# Designing a minibinder for a GNAT family acetyltransferase

The target is an acetyltransferase (GNAT) family protein from Pseudomonadota.

Target sequence: MVIVPLNSRIHDRSGFDCGVKPLNNFLKLTANQLGERDHSRSYVLVDPIQPSQIIGFYTLTMINFQLDNLPLTLQNKHKFVESAGLISRLAVDKRFQGKRFGSKLLVDALVNLKRAAEIVGFPVVFVDAKEGRADFYSQYGFEPIDQQRLFMTVAAIRKMLSKY

Starting binder: MSEKQKLYRRYYNRKFEVYLEIALEVLAKGNLEEVEEFYSKLDSVKSKWRSVFGKAEDEELLEDIDESFENMKKVFEEQIEELKAEQ

Predicted structure:
Amino acid sequence: MVIVPLNSRIHDRSGFDCGVKPLNNFLKLTANQLGERDHSRSYVLVDPIQPSQIIGFYTLTMINFQLDNLPLTLQNKHKFVESAGLISRLAVDKRFQGKRFGSKLLVDALVNLKRAAEIVGFPVVFVDAKEGRADFYSQYGFEPIDQQRLFMTVAAIRKMLSKY
Amino acid sequence: MSEKQKLYRRYYNRKFEVYLEIALEVLAKGNLEEVEEFYSKLDSVKSKWRSVFGKAEDEELLEDIDESFENMKKVFEEQIEELKAEQ
Repeated sequence: MVIVPLNSRIHDRSGFDCGVKPLNNFLKLTANQLGERDHSRSYVLVDPIQPSQIIGFYTLTMINFQLDNLPLTLQNKHKFVESAGLISRLAVDKRFQGKRFGSKLLVDALVNLKRAAEIVGFPVVFVDAKEGRADFYSQYGFEPIDQQRLFMTVAAIRKMLSKY
Repeated sequence: MSEKQKLYRRYYNRKFEVYLEIALEVLAKGNLEEVEEFYSKLDSVKSKWRSVFGKAEDEELLEDIDESFENMKKVFEEQIEELKAEQ
């Protein structure tokens, strides 16, 4: 099993079904990654023996946020705008659910975001969790900030990844 | 690849990501009239984008535009069929 950037010339997007139509449609409709993408990138989990079959995917992007909006014990009341990593989408095909492939995707995403944060220096990572997926992310140390978004500091991510 | 071509590709990528989010919202709402309205404009939007991005003199970019809009047409056509079958 390997995780690689989405490539529409290799990966069959039309056969993917995670049971969540917006996520299926995103994968079907997202553009080819001609040159460097500025806003978001998608990565797919495949078996090298069947490299066209997408087992699962995740999407990373960068966003801005106000630091004082987090449920941290920061006493600074200045409205600081910071950059953060976002896992905007994460899905596993129905045929492969219940086999911990979602965990493999999440850990891969967090390793990449930790490495990016070590170079650029952003303090937090967000994940968007829809349709009752919050419990999955909470077991890794993500904490809710609203109905559909959770966060984790890069320091907490580094500590969590040191156990693997 | 020229600096001009790099800038046009960055512009296209951002513009398409915004357009895709709008398309995904229309599909998620699932209102037949709104889906048909969006679908009916796809060819004209594609033509306008080909005119703008054709200035990059970048055939690979134009191929990506064509493929992206063809994929979008297919997804919208499928949803229109589904919504009509539910009536």

Every structure and binding effect described here is a computed prediction, not a measurement.

## E17→K, L20→T and K29→N

Binder E17 contacts target R37, H39 and S40, binder L20 rests against target F26, L29 and T30, and binder K29 has no stable partner. Do these replacements impair binding?

No, predicted binding is left intact, and the starting sequence remains the working design. The new K17 and T20 only graze the target, but fresh contacts with target K21, K28 and L29 may compensate.

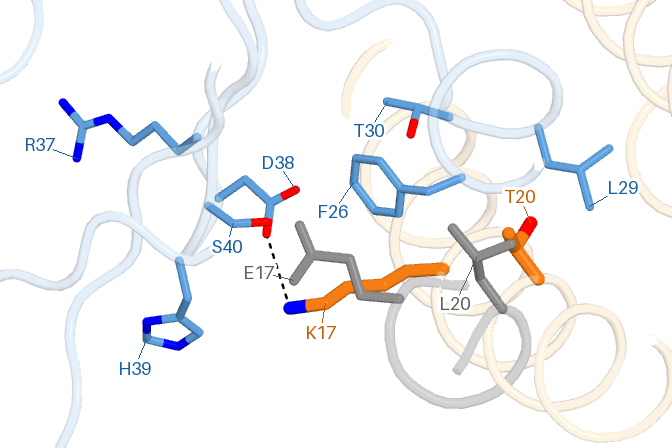
E17→K and L20→T near target L29, T30, R37 and H39, with old side chains gray, new ones orange and target residues blue. Throughout, dashed lines are the polar contacts of just the one model drawn; some don't hold up in repeat predictions, and the text doesn't count them.

## R10→Q, L61→F, V75→L and Q79→E

Binder R10 forms a salt bridge with target D38, and V75 sits against target L29. Binder L61 and Q79 brush target L34 and K21, respectively. Does this set raise binding?

It doesn't; it sharply lowers predicted binding. No reliable bound arrangement emerges, so the contacts cannot identify a cause.

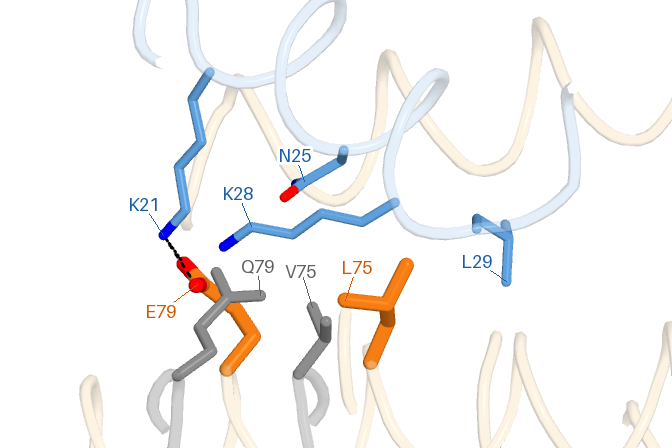
V75→L and Q79→E beside target K21, N25, K28 and L29.

## F16→K, E25→D, D64→V and Q79→E

Binder F16 lies against target T30 and A31, while D64 contacts target N32 and L34. Binder Q79 grazes target K21, and E25 has no lasting contact. Does this variant bind better?

No, predicted binding stays about the same, and the variant is set aside. Binder V64 still meets target L34, while K16 and E79 pair with target D38 and K21. Salt bridges lost at binder R10 and E17 may cancel those gains.

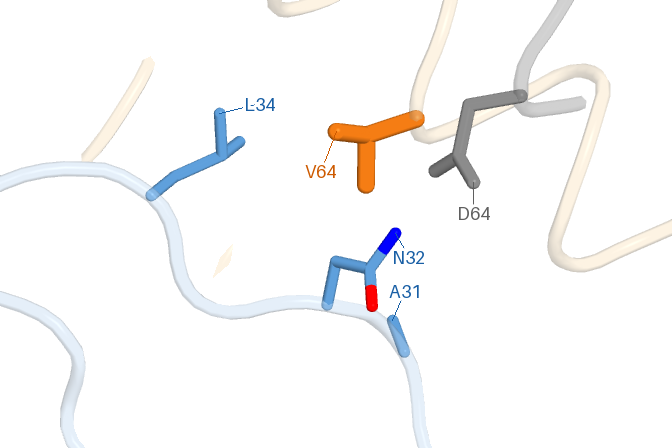
D64→V beside target A31, N32 and L34.

## R10→Q, E17→K, E67→V and E82→M

Binder R10, E17 and E82 form salt bridges with target D38, R37 and K21, respectively, and E67 skims target N32. Gain, loss or no change?

A predicted loss. Those bridges disappear, and of the new residues only M82 even grazes the target. Giving up complementary charges with nothing in return is the likely cost.

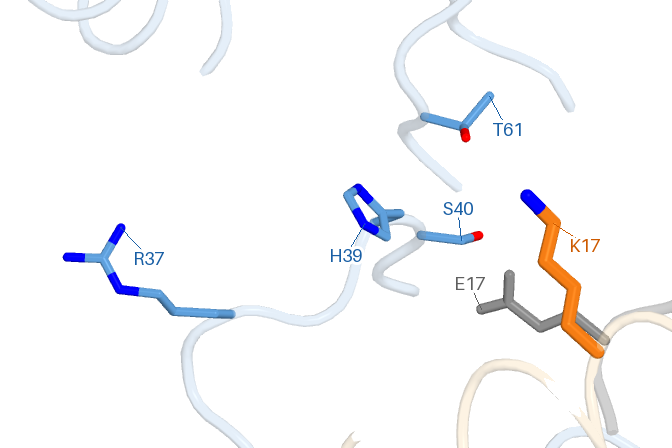
E17→K near target R37, H39 and S40.

## F16→A, E17→L, L20→D and L24→Y

On the binder's first helix, F16, L20 and L24 cover target N25, F26, L29, T30 and A31, while E17 pairs with target R37. Is this variant an improvement or a regression?

A large predicted regression, with no dependable model of the complex. Shrinking, charging and enlarging neighbouring hydrophobic side chains probably spoils their shared surface.

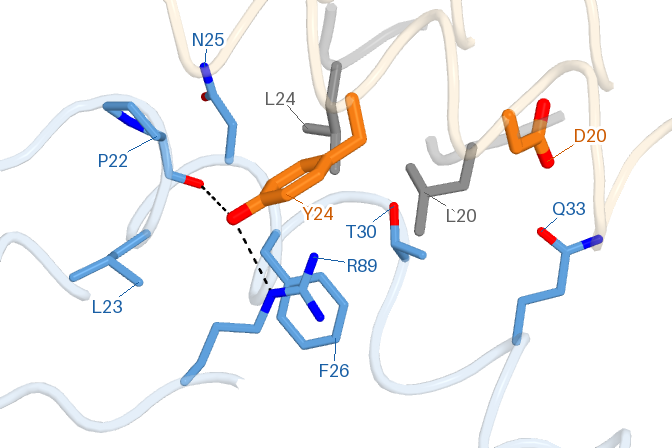
L24→Y and L20→D near target P22, N25, F26 and T30.

## R10→K, L20→T and V75→A

Binder R10 pairs with target D38, and binder L20 and V75 both press against target L29. Do these replacements impair binding?

Yes, predicted binding is severely impaired, and the binder's placement becomes uncertain. L20→T was tolerated earlier in different company, so trimming both partners of target L29 may be the problem, though R10→K could contribute.

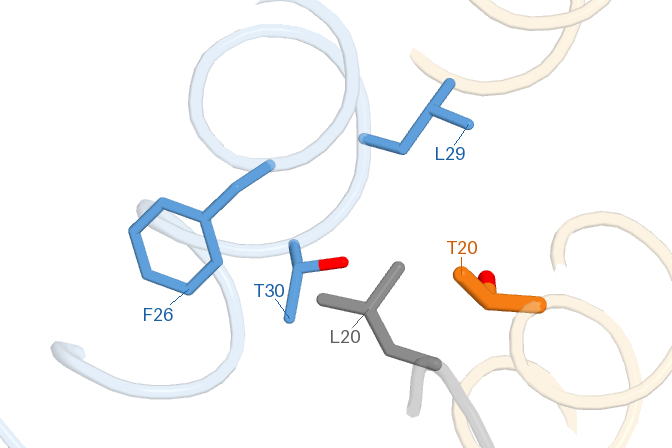
L20→T beside target F26, L29 and T30.

## A28→E, I65→V and N71→D

Binder A28 and I65 have no stable target contact, and N71 lightly touches target R13, K28 and L29. Does this set raise binding?

It does in the prediction, and this becomes the working design. Binder D71 forms a salt bridge with target R13, E28 settles against target P22, and V65 stays off the interface. Placing an acid beside arginine plausibly helps, even though binder E17 loses its bridge to target R37.

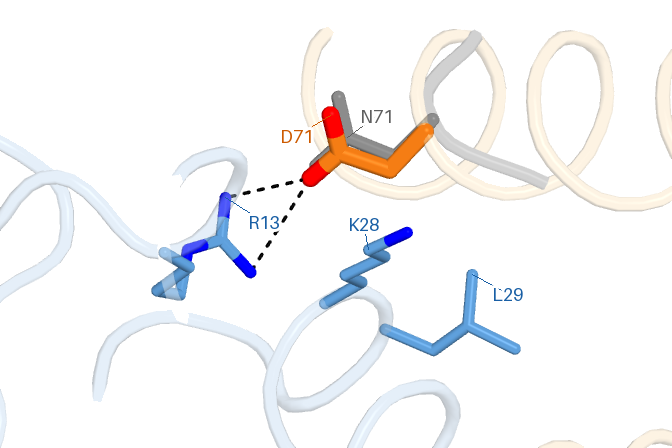
N71→D beside target R13, K28 and L29.

## R9→F, N13→H, E17→T and E82→Q

Binder R9, N13 and E17 now only skim the target around L34 to S40, while binder E82 pairs with target K21. Does this variant bind better?

No, it is predicted to bind worse. Binder H13 leans on target L34, but F9 and T17 find no partner, and Q82 offers target K21 only a hydrogen bond. The missing charge may matter, as may binder L20 losing its packing against target F26 and L29.

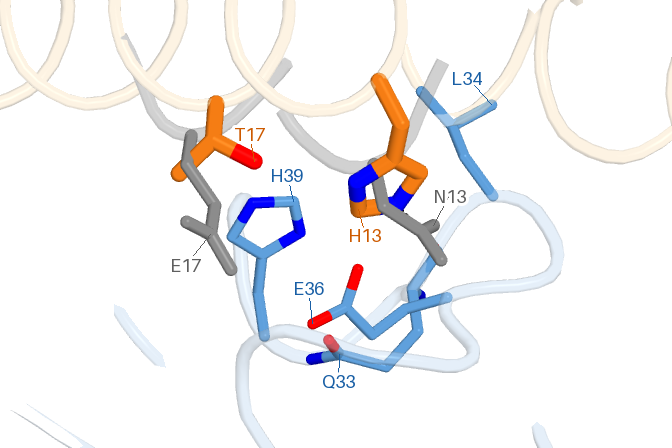
N13→H and E17→T near target Q33, L34 and H39, with the old binder overlaid on the new pose.

## E63→D and E82→R

Binder E63 brushes target R9, and binder E82 has its salt bridge to target K21. Gain, loss or no change?

A large predicted loss. Binder R82 puts a positive charge beside target K21, probably turning attraction into repulsion. Binder D63 also has no lasting contact, and M72 slips off target L29.

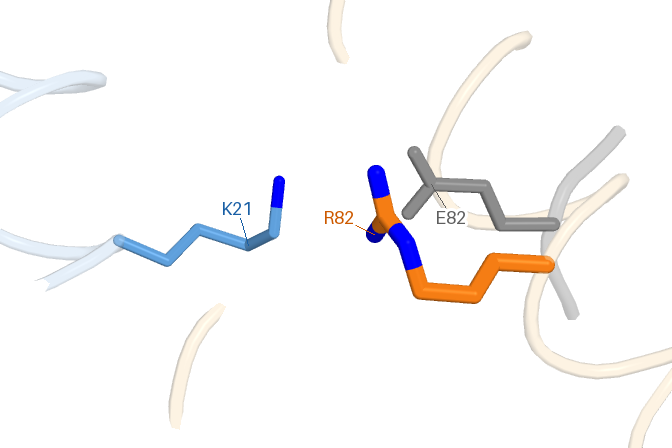
E82→R beside target K21.

## F16→R and M72→F

Binder F16 rests on target A31, and binder M72 on target L29. Is this pair an improvement or a regression?

A predicted improvement, and both replacements join the working design. Binder R16 keeps the A31 contact and adds a hydrogen bond to the backbone of target L29, against which F72 also sits. Arginine's long stem and polar tip may suit this spot, or the aromatic ring may fit leucine more snugly.

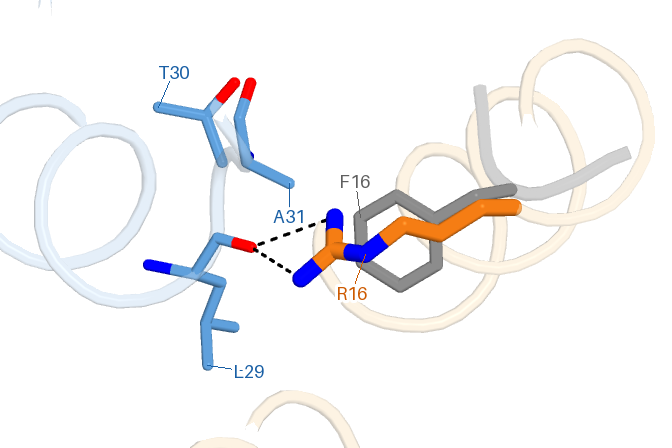
F16→R beside target L29, T30 and A31.

## L24→E and E60→D

Binder L24 nestles against target N25 and F26, and binder E60 meets target L34. Do these replacements impair binding?

Yes, predicted binding falls steeply, leaving no trustworthy placement. Burying a charge against target F26 would probably be costly, although the shorter D60 cannot be cleared.

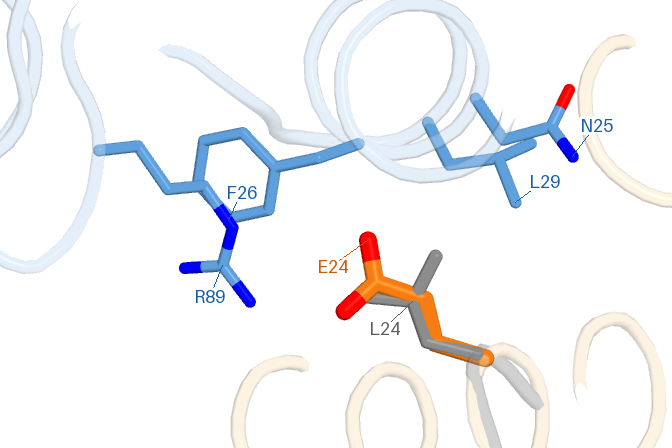
L24→E near target N25, F26 and L29, overlaid on the working design's pose.

## L24→K and E63→Q

Here binder L24, against target N25 and F26, becomes positive, while E63, which grazes target R9, becomes neutral. Does that raise binding?

It doesn't; predicted binding is far lower, and the bound arrangement is unresolved. With both charges faring badly, position 24 seems to need a nonpolar side chain, though neither was tried alone.

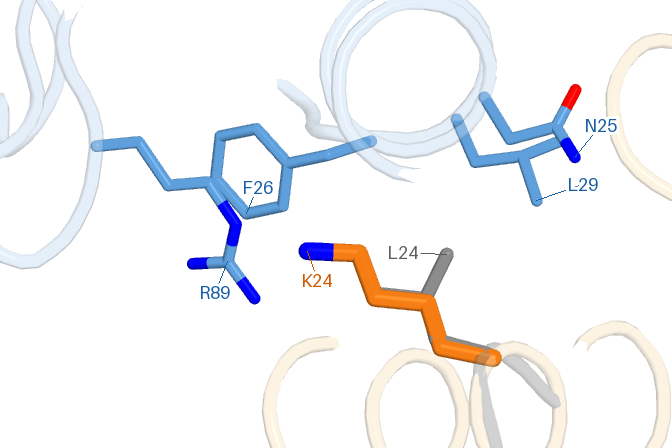
L24→K near target N25, F26 and L29, overlaid on the working design's pose.

## L61→M and E67→Y

In the working design, binder L61 lies against target L34, and binder E67 forms a salt bridge with target R9. Does this variant bind better?

No, it is predicted to bind far worse, without a settled position on the target. Tyrosine cannot supply the lost negative charge, and methionine may fit less well than leucine.

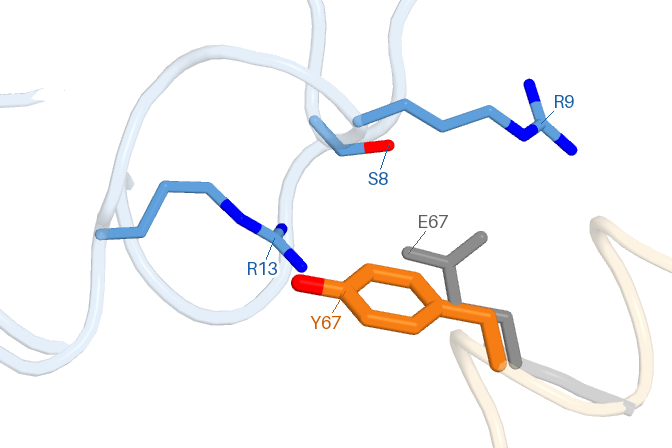
E67→Y near target S8, R9 and R13, overlaid on the working design's pose.

## E17→W, L61→I and V75→F

Binder E17 currently lacks a stable partner, L61 touches target L34, and V75 fits against target K28 and L29. Gain, loss or no change?

A large predicted loss. Yet binder W17 hydrogen-bonds to target S40, I61 keeps its contact, and F75 also reaches target N25. The contacts don't explain the drop, though the bulky rings might strain the fit.

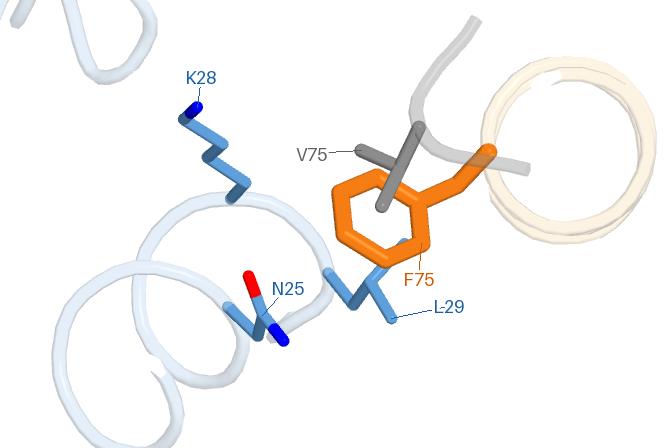
V75→F beside target N25, K28 and L29.

## D64→A, K73→R, Q79→E and K84→R

Binder D64 sits against target L34, Q79 hydrogen-bonds to target K21, and binder K73 and K84 make no lasting contact. Is this variant an improvement or a regression?

A predicted improvement, and all four are carried forward. Binder E79 now forms a salt bridge with target K21, while binder A64 and N13 rest on target L34. Removing a charge beside leucine and adding one beside lysine may help together, since Q79→E brought no net gain in earlier combinations.

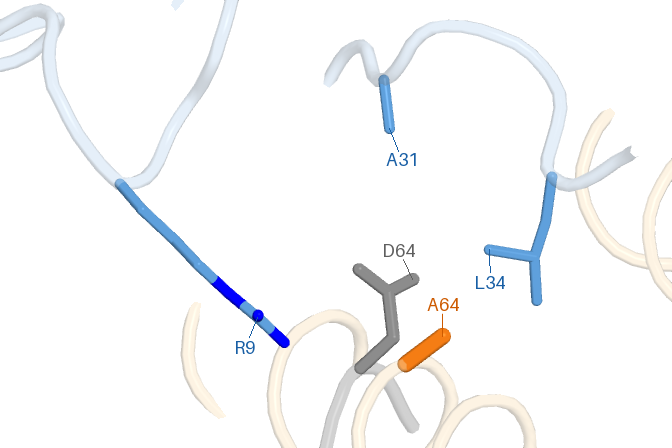
D64→A near target R9, A31 and L34.

## R9→A, F72→M and E82→D

Binder R9 leans on target L34, F72 covers target L29, and E82 pairs with target K21. Do these replacements impair binding?

Yes, predicted binding is impaired. Binder M72 keeps its contact, but A9 and D82 hardly reach their partners. Aspartate preserves the charge, so length may also matter at position 82.

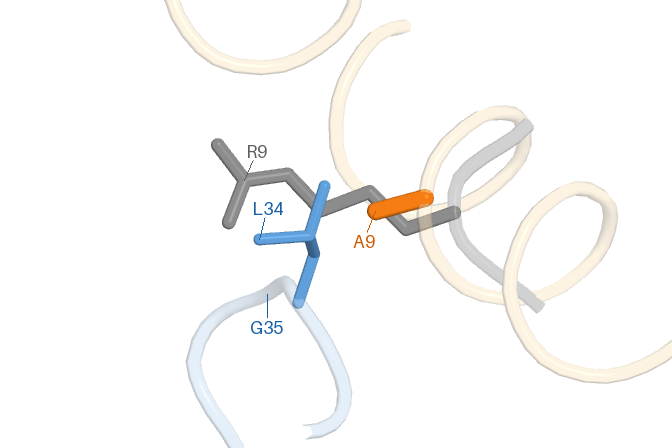
Binder R9→A beside target L34 and G35.

## The resulting design

The best design carries F16→R, A28→E, D64→A, I65→V, N71→D, M72→F, K73→R, Q79→E and K84→R. It is predicted to bind far better than the start, with a confidently modelled interface.

Final binder: MSEKQKLYRRYYNRKREVYLEIALEVLEKGNLEEVEEFYSKLDSVKSKWRSVFGKAEDEELLEAVDESFEDFRKVFEEEIEELRAEQ

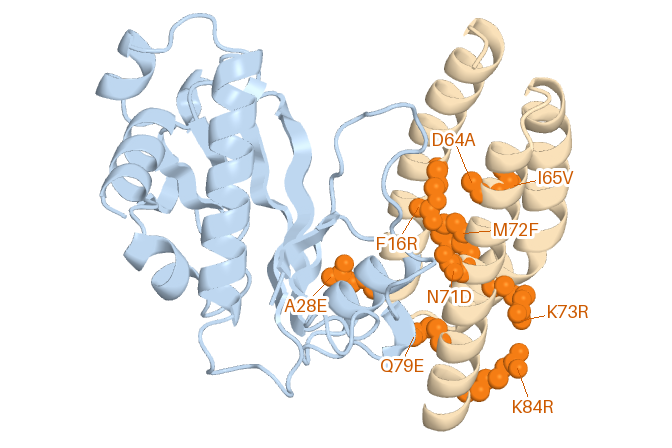
The whole final complex, with the target pale blue, the binder pale orange and side chains that differ from the start as orange spheres.

## What this target wants from a binder

The predictions favor close packing around the target's hydrophobic side chains. Binder L20, F72 and V75 surround target L29, binder L24 covers target F26, and binder R9, N13, E60, L61 and A64 gather around target L34. Binder R16 adds a hydrogen bond to the target's backbone.

Around that core, they favor acids facing the target's positive charges. Binder E63 and E67 meet target R9, D71 meets target R13, E78 meets target K28, and E79 and E82 share target K21.

Because replacements always came in groups, rules for single positions remain inferences. Still, every variant that altered binder L24, L61, V75 or E82 lost predicted binding. The predictions favor keeping leucine at 24 and 61, valine at 75 and glutamate at 82, and avoiding charge at 24, extra bulk at 75 and a positive side chain facing target K21.